The target is an EGF-like domain-containing protein from Rhabditida.

Target sequence: MGQRSSNTCTPEWQRLCRLENKKCHVDDEDVPQCGSCIEDHHPINGTCQPVQNGGNCADPAKNNCDVNAECIDVHPGHHFCTCKVGYIGDGMRCDGR

Starting nanobody binder, numbered sequentially along its chain: QVQLVESGGGLVQAGGSLRLSCTASGRTDSIAIMAWFRQAPGKEREFLATVEWRNGNTYYMDSVKGRFTISRDKGKNTVYLQMDSLKPEDTAVYYCTAITTYRGPYYYWGQGTQVTVSS

The two are predicted to dock like this:
């Protein structure tokens, strides 16, 4: 019922990733993987948990990431900023390449 | 695709020390953070410490601060966890994780290394 074997996020892949509250993404070798958290969730302790459980990334006063950066809650009260693809910087400041 | 291999676990007397290593291979150029977690039988996985790969900045949970030290060697793609003043309650499987940023954050996990602290 899915497409022919391909390097894409088929509906089957998306369903598998949703069991862990994750979106499917195609990595840099064109292989589907379960990656970032679904909307209203963020990574805490390596799992995707609802944003109402806290975290710096959901708090505008604590989220110091550049608009062109990903914010990652490694643990409640500890976050990391890293520039999105196409940008260079330290995560708190990201400039186009 | 990042592969992580932990080593250095084992049996140690209370008050002793161990140094864990975790070496990353594969597509390691996008590693942003490496971290250590542990899981004791019947307990949830517990976060311990992080190191930011680019600048070496570290962060520790209070439960291990002052006893455990995370460090990295970028040339060897390796993160370390020096564990001192070990206690029986530190007995757990210790996991290394790498967080990469290409096309969103991905967590990669090692298979773990057992640390057993006898009284």
């Amino acid at each position: 019922m899915g497409q022919r074997s391909s390097n894409t996020c088929t509906p089957e892949w998306q369903r598998l990733c949703r069991l862990e509250n994750k979106k499917c993404h195609v990595d840099d070798e064109d292989v589907p993987q379960c990656g970032s958290c679904i909307e209203d969730h963020h990574p805490i302790n390596g799992t995707c948990q609802p944003v109402q459980n806290g975290g710096n990334c959901a708090d505008p006063a604590k989220n110091n990431c550049d608009v062109n950066a990903e914010c990652i809650d490694v643990h409640p009260g500890h976050h990391f900023c890293t520039c999105k693809v196409g940008y260079i910087g330290d995560g708190m400041r990201c400039d186009g390449r | 695709q990042v592969q992580l291999v932990e080593s250095g676990g084992g049996l140690v007397q209370a008050g002793g020390s161990l140094r864990l290593s975790c070496t990353a291979s594969g597509r390691t150029d996008s590693i942003a953070i490496m971290a250590w977690f542990r899981q004791a039988p019947g307990k949830e996985r517990e976060f311990l410490a992080t190191v930011e790969w680019r600048n070496g900045n570290t962060y520790y949970m209070d439960s291990v601060k002052g006893r455990f030290t995370i460090s990295r060697d970028k040339g060897k793609n390796t993160v370390y966890l020096q564990m001192d003043s070990l206690k029986p309650e530190d007995t757990a499987v210790y996991y290394c994780t790498a967080i990469t940023t290409y096309r969103g954050p991905y967590y990669y996990w090692g298979q773990g290394t057992q640390v057993t602290v006898s009284s």

Every complex described here is a computed model, and every binding outcome is a prediction drawn from it rather than a measurement.

The starting binder, the first parent, has no reliable pose, so its contacts are unknown. How does a variant with the swaps R27I/Y59F/Y106W/Y107V, spread over all three CDR loops, compare?

Prediction: It is inferior by the score. The variant also lacks a reliable pose, so contacts cannot explain the decline.

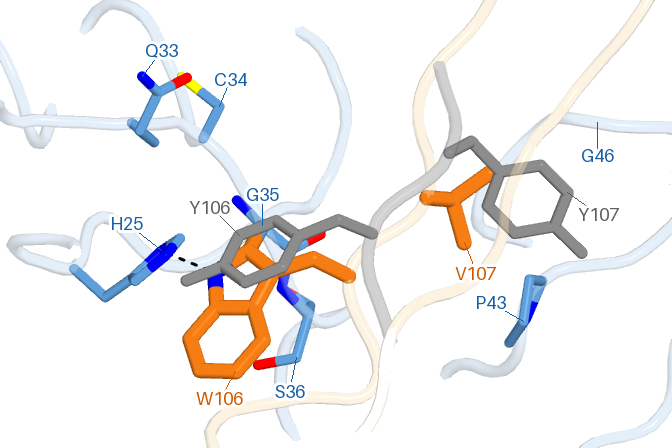
Y106W/Y107V near target H25, G35, S36 and P43, with old side chains gray, new ones orange and target residues blue. Each close-up shows one of several predicted models, with close polar atoms joined by dashes; the description keeps to bonds found in a majority of the models.

What happens with Y107V alone, at a CDR3 position whose partners are unknown?

Prediction: This variant is also inferior. Trading the aromatic ring for a small branched side chain yields no trustworthy pose, and the cause remains open.

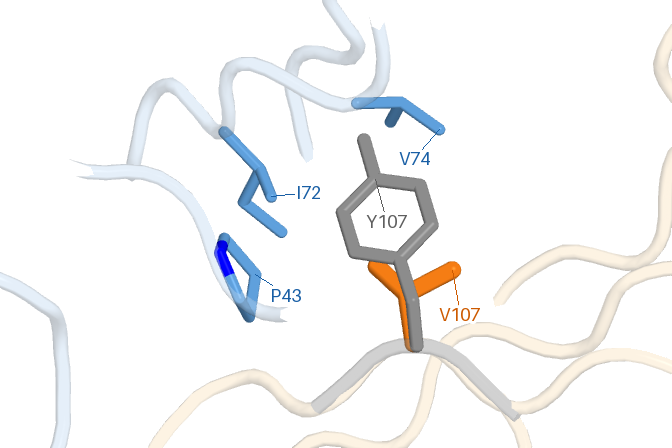
Y107V near target P43, I72 and V74, with the parent laid onto the variant's pose.

Still without contacts to go on, what would you expect from Y59R/I99L/T101S/Y102N, one swap in CDR2 and three in CDR3?

Prediction: By the score, it is inferior to the parent. Two aromatic rings are lost, but with the binder's placement uncertain, no particular swap can be blamed.

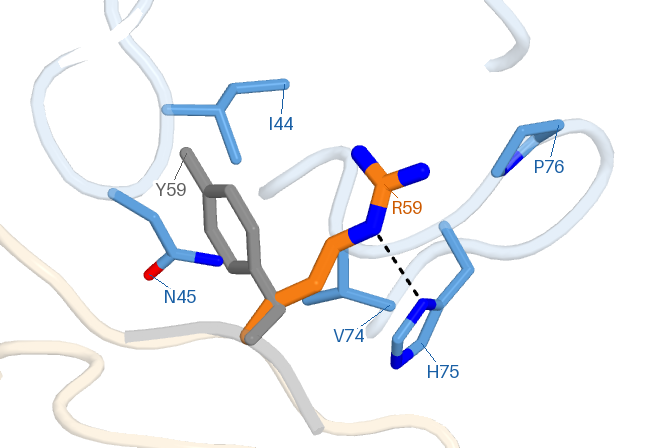
Y59R near target V74, H75 and P76, with the parent superposed on the variant's pose.

T50N/Y102F/Y106R/Y107F replaces a CDR2 threonine and three CDR3 tyrosines, none with known partners. How does it fare?

Prediction: It is about level with the parent, which stays. A pose does emerge: binder N50 hydrogen-bonds to target H78, and binder F107 rests on target P43. Binder R106 grazes target G35 and S36, while binder F102 finds no lasting partner. These contacts may be too sparse to help.

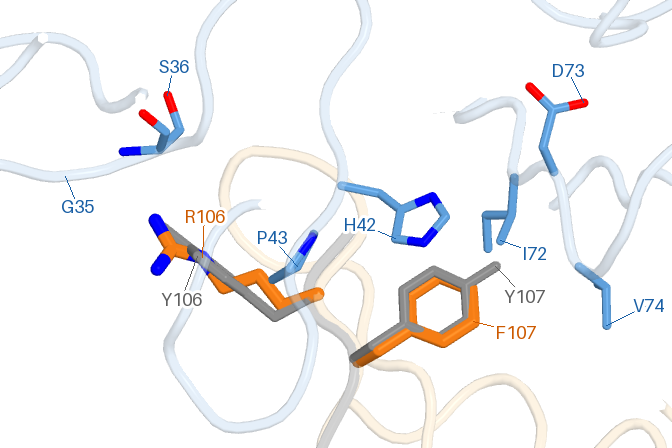
Y106R/Y107F near target G35, S36 and P43, with the parent laid onto the variant's pose.

What about T101V/R103L/Y106D/Y107R, which redistributes charge along the same unplaced CDR3?

Prediction: The score is essentially unchanged, and the parent is kept. Binder V101 meets target E70 and I72, binder D106 lies against target S36, and binder R107 hydrogen-bonds to the backbone of target D73 and V74. Binder L103 only brushes target K23, H25 and S36. Why this brings no gain is unclear.

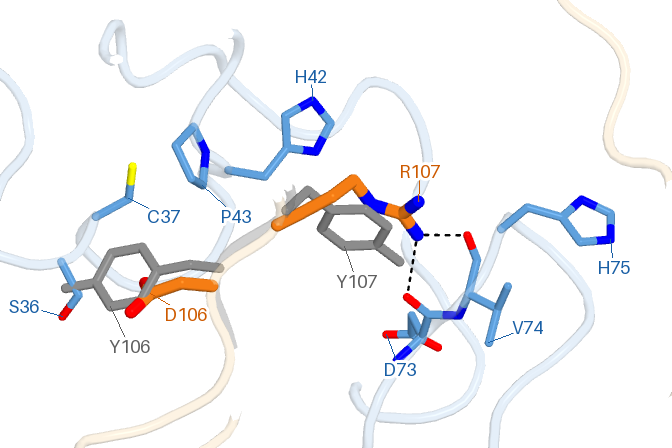
Y106D/Y107R near target S36, D73 and V74, with the parent superposed on the variant's pose.

Y59W/T101I/P105L/Y107V puts tryptophan in CDR2 and three aliphatic side chains in CDR3, again where contacts are unknown. What results?

Prediction: The variant is superior by the score and becomes the parent. Binder W59 lies against target H75 and H78. In CDR3, I101 touches target E70 and T82, L105 covers target P43, E70 and I72, and V107 meets target P43 and G46. The nonpolar surface around target P43 and I72 probably suits aliphatic partners, though no single swap can take credit. Y107V was inferior alone, so it either depends on the other swaps or is outweighed by them.

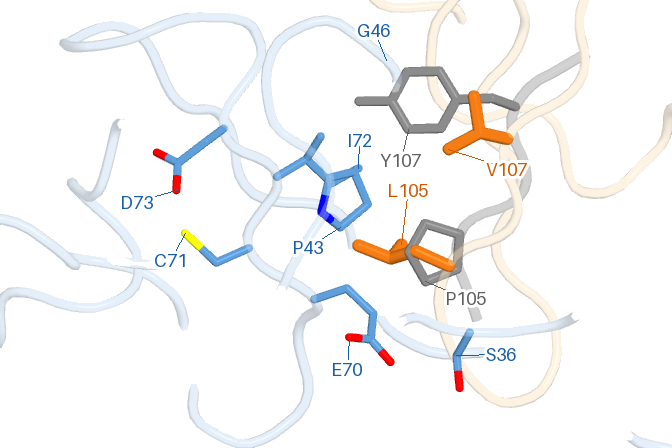
P105L/Y107V near target P43, G46, E70 and I72.

Binder W59 now touches target H75 and H78, and binder L105 touches target P43, E70 and I72. What does shrinking both with W59Y/L105V do?

Prediction: The result is inferior. Binder Y59 retains only target H78, while V105 keeps the leucine's partners. Looser packing is plausible, but either swap could be responsible.

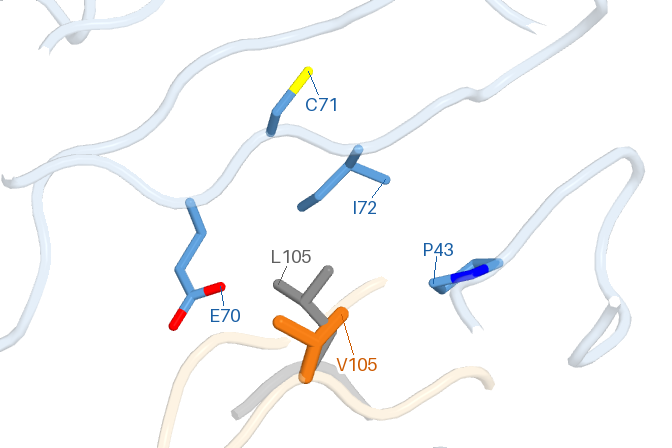
L105V near target P43, E70 and I72.

In CDR3, I99 sits against target P43 and I72. How does I99R compare?

Prediction: It is far inferior by the score, and no dependable pose remains. Arginine probably forces a long, charged side chain into a nonpolar patch, where shedding its water is costly.

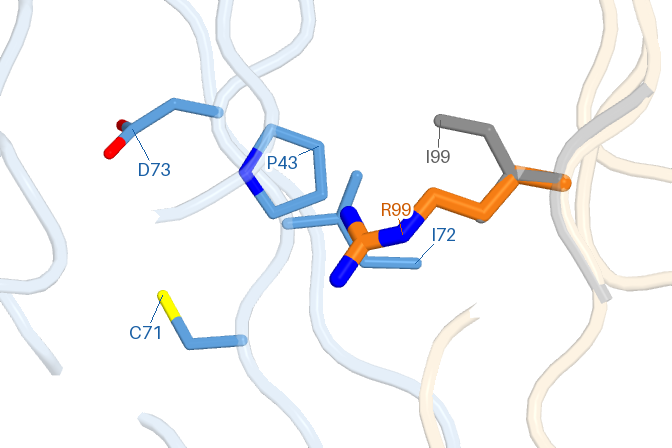
I99R near target P43 and I72, with the variant laid onto the parent's pose.

In CDR1, I33 contacts target V74 and F80. What follows from I33R?

Prediction: A far inferior variant results, with no settled placement. The target's valine and phenylalanine side chains offer no countercharge or conventional hydrogen bond, which likely leaves arginine poorly accommodated.

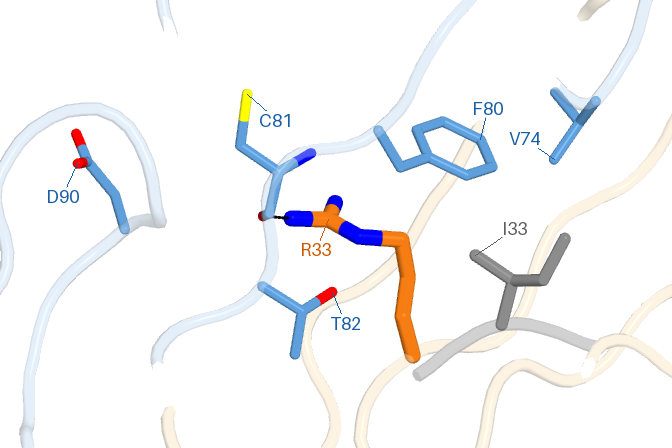
I33R near target V74, F80 and T82.

Binder A32 in CDR1 and E52 in CDR2 touch target F80, binder W59 meets target H75 and H78, and G104 in CDR3 has no consistent partner. How does A32L/E52V/W59H/G104I fare?

Prediction: By the score it is far inferior, and the pose becomes uncertain. Crowding near target F80 or loss of glycine's flexibility could contribute, but the four swaps cannot be separated.

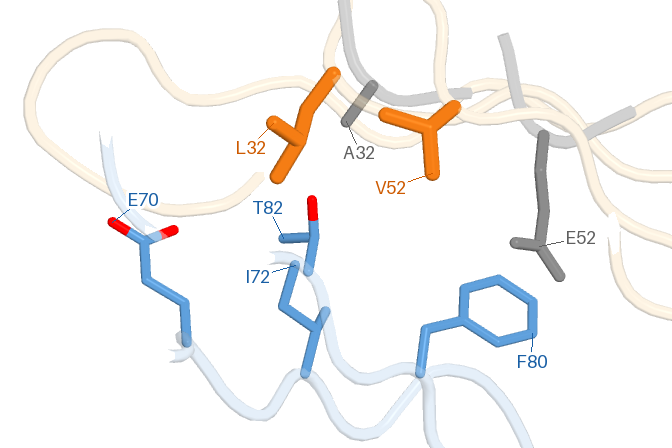
A32L/E52V near target I72, F80 and T82.

What of E52W/G104A, which enlarges the binder glutamate beside target F80 and adds a methyl group to the unpartnered glycine?

Prediction: This too is far inferior, with no reliable pose. Both this variant and the previous one replace binder E52 and G104, suggesting that at least one of those residues matters.

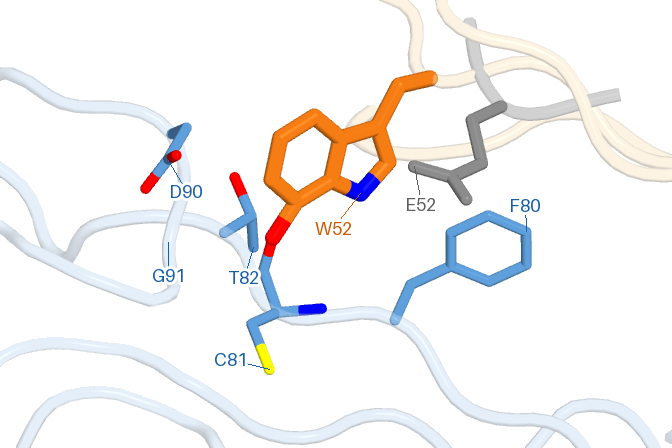
E52W near target F80, T82 and D90.

Binder E52 touches target F80. In CDR3, I101 meets target E70 and T82, Y102 grazes target V85, and L105 covers target P43, E70 and I72. What does E52R/I101D/Y102F/L105G bring?

Prediction: The variant is far inferior by the score and cannot be placed with confidence. Aspartate may repel target E70, and glycine gives up the leucine's packing surface, although the charge reversal at binder position 52 could also contribute.

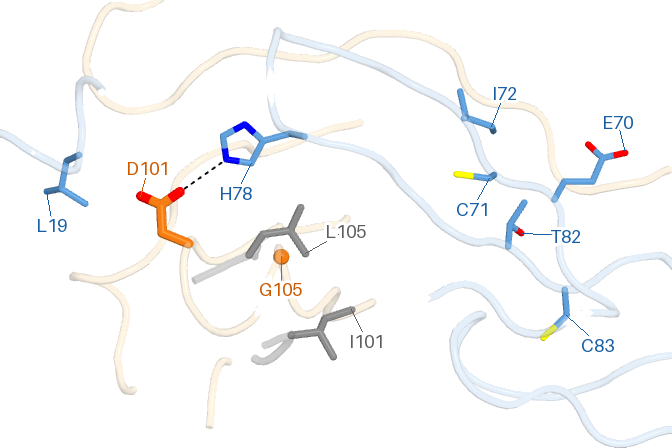
I101D/L105G near target E70, I72 and T82.

Y102F/L105V removes a hydroxyl from the binder ring that skims target V85 and shortens the leucine on target P43, E70 and I72. Where does it stand?

Prediction: It is inferior to the parent. Binder F102 has no stable contact, and V105 keeps target P43 and I72 but not E70. Binder W59 loses target H75, while binder T50 gains a hydrogen bond to target H78. Both variants containing L105V have declined, suggesting that leucine's reach is useful, though neither isolates it.

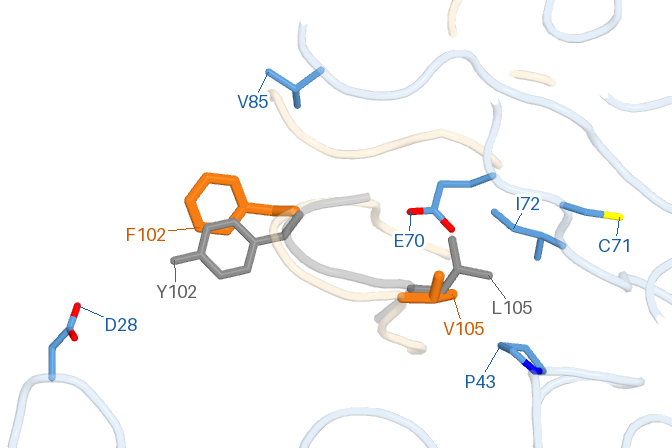
Y102F/L105V near target P43, E70, I72 and V85.

Binder V107 rests on target P43 and G46. What is the effect of lengthening it with V107M?

Prediction: The score marks this variant as inferior. Methionine keeps both partners, and binder framework residue F37 gains contact with target G46. However, binder W109 loses its hydrogen bond to that glycine's backbone, and binder L105 loses target E70. The longer side chain may nudge its neighbors out of position.

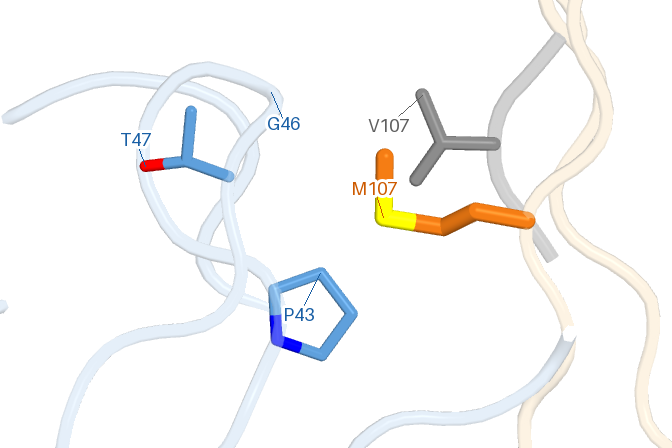
V107M near target P43, G46 and T47.

In CDR3, Y106 lies against target H25 and G35. How does Y106E compare?

Prediction: It is far superior by the score and becomes the parent. Binder E106 packs against target G35 and S36. Elsewhere, binder I33, T50 and L105 gain target I72, F80 and H42, respectively, while binder A32 loses target F80. The glutamate shows no salt bridge, so the likelier explanation is that a slimmer, flexible side chain lets this parent seat more closely.

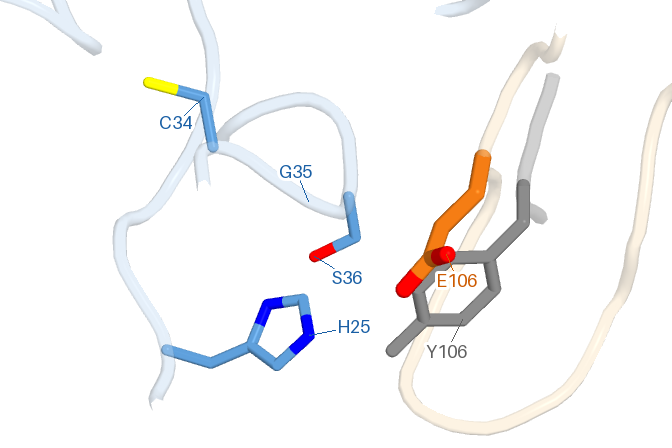
Y106E near target H25, G35 and S36.

Binder L105 now contacts target H42, P43 and I72, and its backbone hydrogen-bonds to that of target C37. What happens with L105R?

Prediction: The variant is far inferior and loses its well-defined pose. As at binder position 99, a bulky charged group probably fits poorly against target P43 and I72.

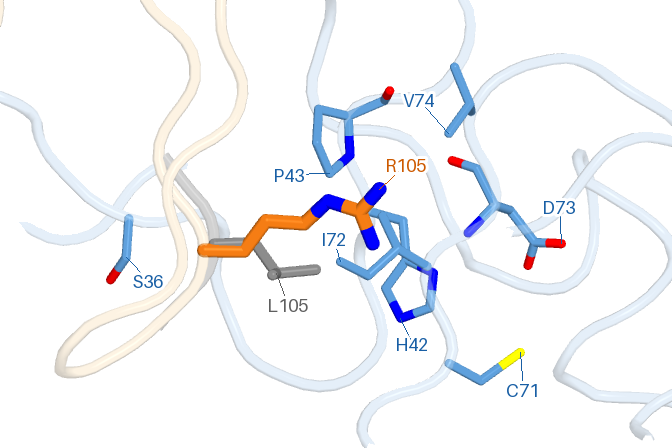
L105R near target H42, P43 and I72, with the variant laid onto the parent's pose.

Binder I33 touches target I72, V74 and F80, and binder W59 touches target H75 and H78. How does I33V/W59Y fare?

Prediction: Superior by the score, it becomes the parent. Binder V33 keeps target V74 and F80 but gives up I72, and binder Y59 reaches both histidines. The smaller side chains may fit more comfortably, but the contacts do not explain the gain or show which swap supplies it. W59Y earlier appeared in an inferior variant, with a different parent and companion swap.

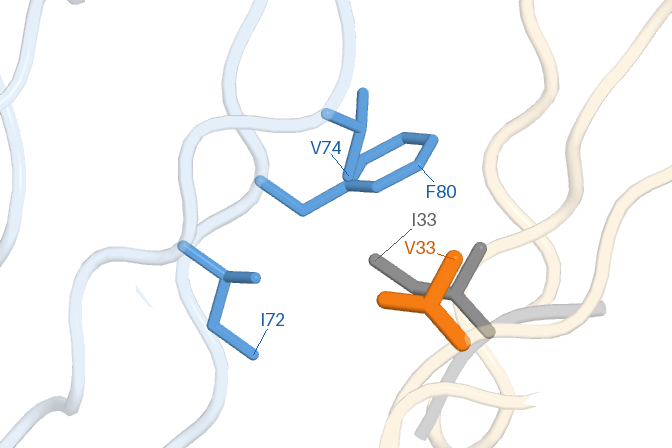
I33V near target I72, V74 and F80.

This variant is the best overall and is far superior to the start by the score, with a confidently modeled interface. It carries I33V/T101I/P105L/Y106E/Y107V, position 59 having returned to tyrosine.

Final binder sequence: QVQLVESGGGLVQAGGSLRLSCTASGRTDSIAVMAWFRQAPGKEREFLATVEWRNGNTYYMDSVKGRFTISRDKGKNTVYLQMDSLKPEDTAVYYCTAITIYRGLEVYWGQGTQVTVSS

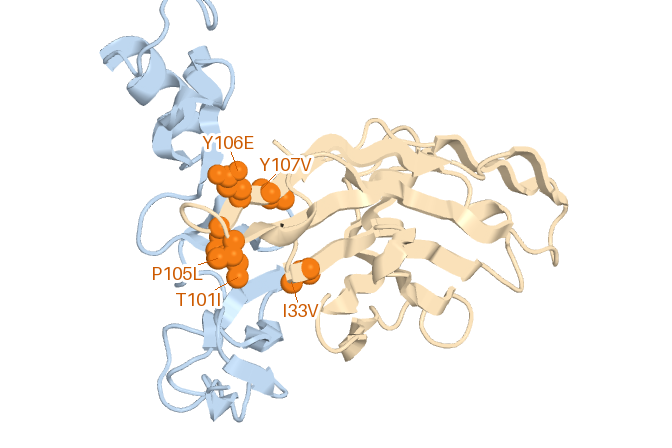
The whole final complex, with the target pale blue, the binder pale orange and side chains that differ from the start as orange spheres.

Against this target, the predictions favor an aliphatic CDR3 cluster of I99, I101, L105 and V107 covering target P43, I72 and their neighbors. The backbones of binder R103 and L105 secure the loop through hydrogen bonds to target S36 and C37, respectively. Alongside that cluster, glutamate at binder position 106, facing target G35 and S36, gives the clearest single gain in predicted binding.

The models also favor binder V33, T50 and E52 around target F80, with E52 hydrogen-bonding to target T82. An aromatic residue at binder position 59 meets target H75 and H78, supported at H75 by framework F47 and M61. Polar contacts complete the site: binder R27 forms a salt bridge with target D28, and binder R54, N55 and W109 hydrogen-bond to the target's backbone.

The predictions disfavor arginine at binder positions 33, 99 and 105, and methionine at 107. Less certainly, because those swaps came in groups, they also argue against shortening binder L105 or replacing E52 and G104 together.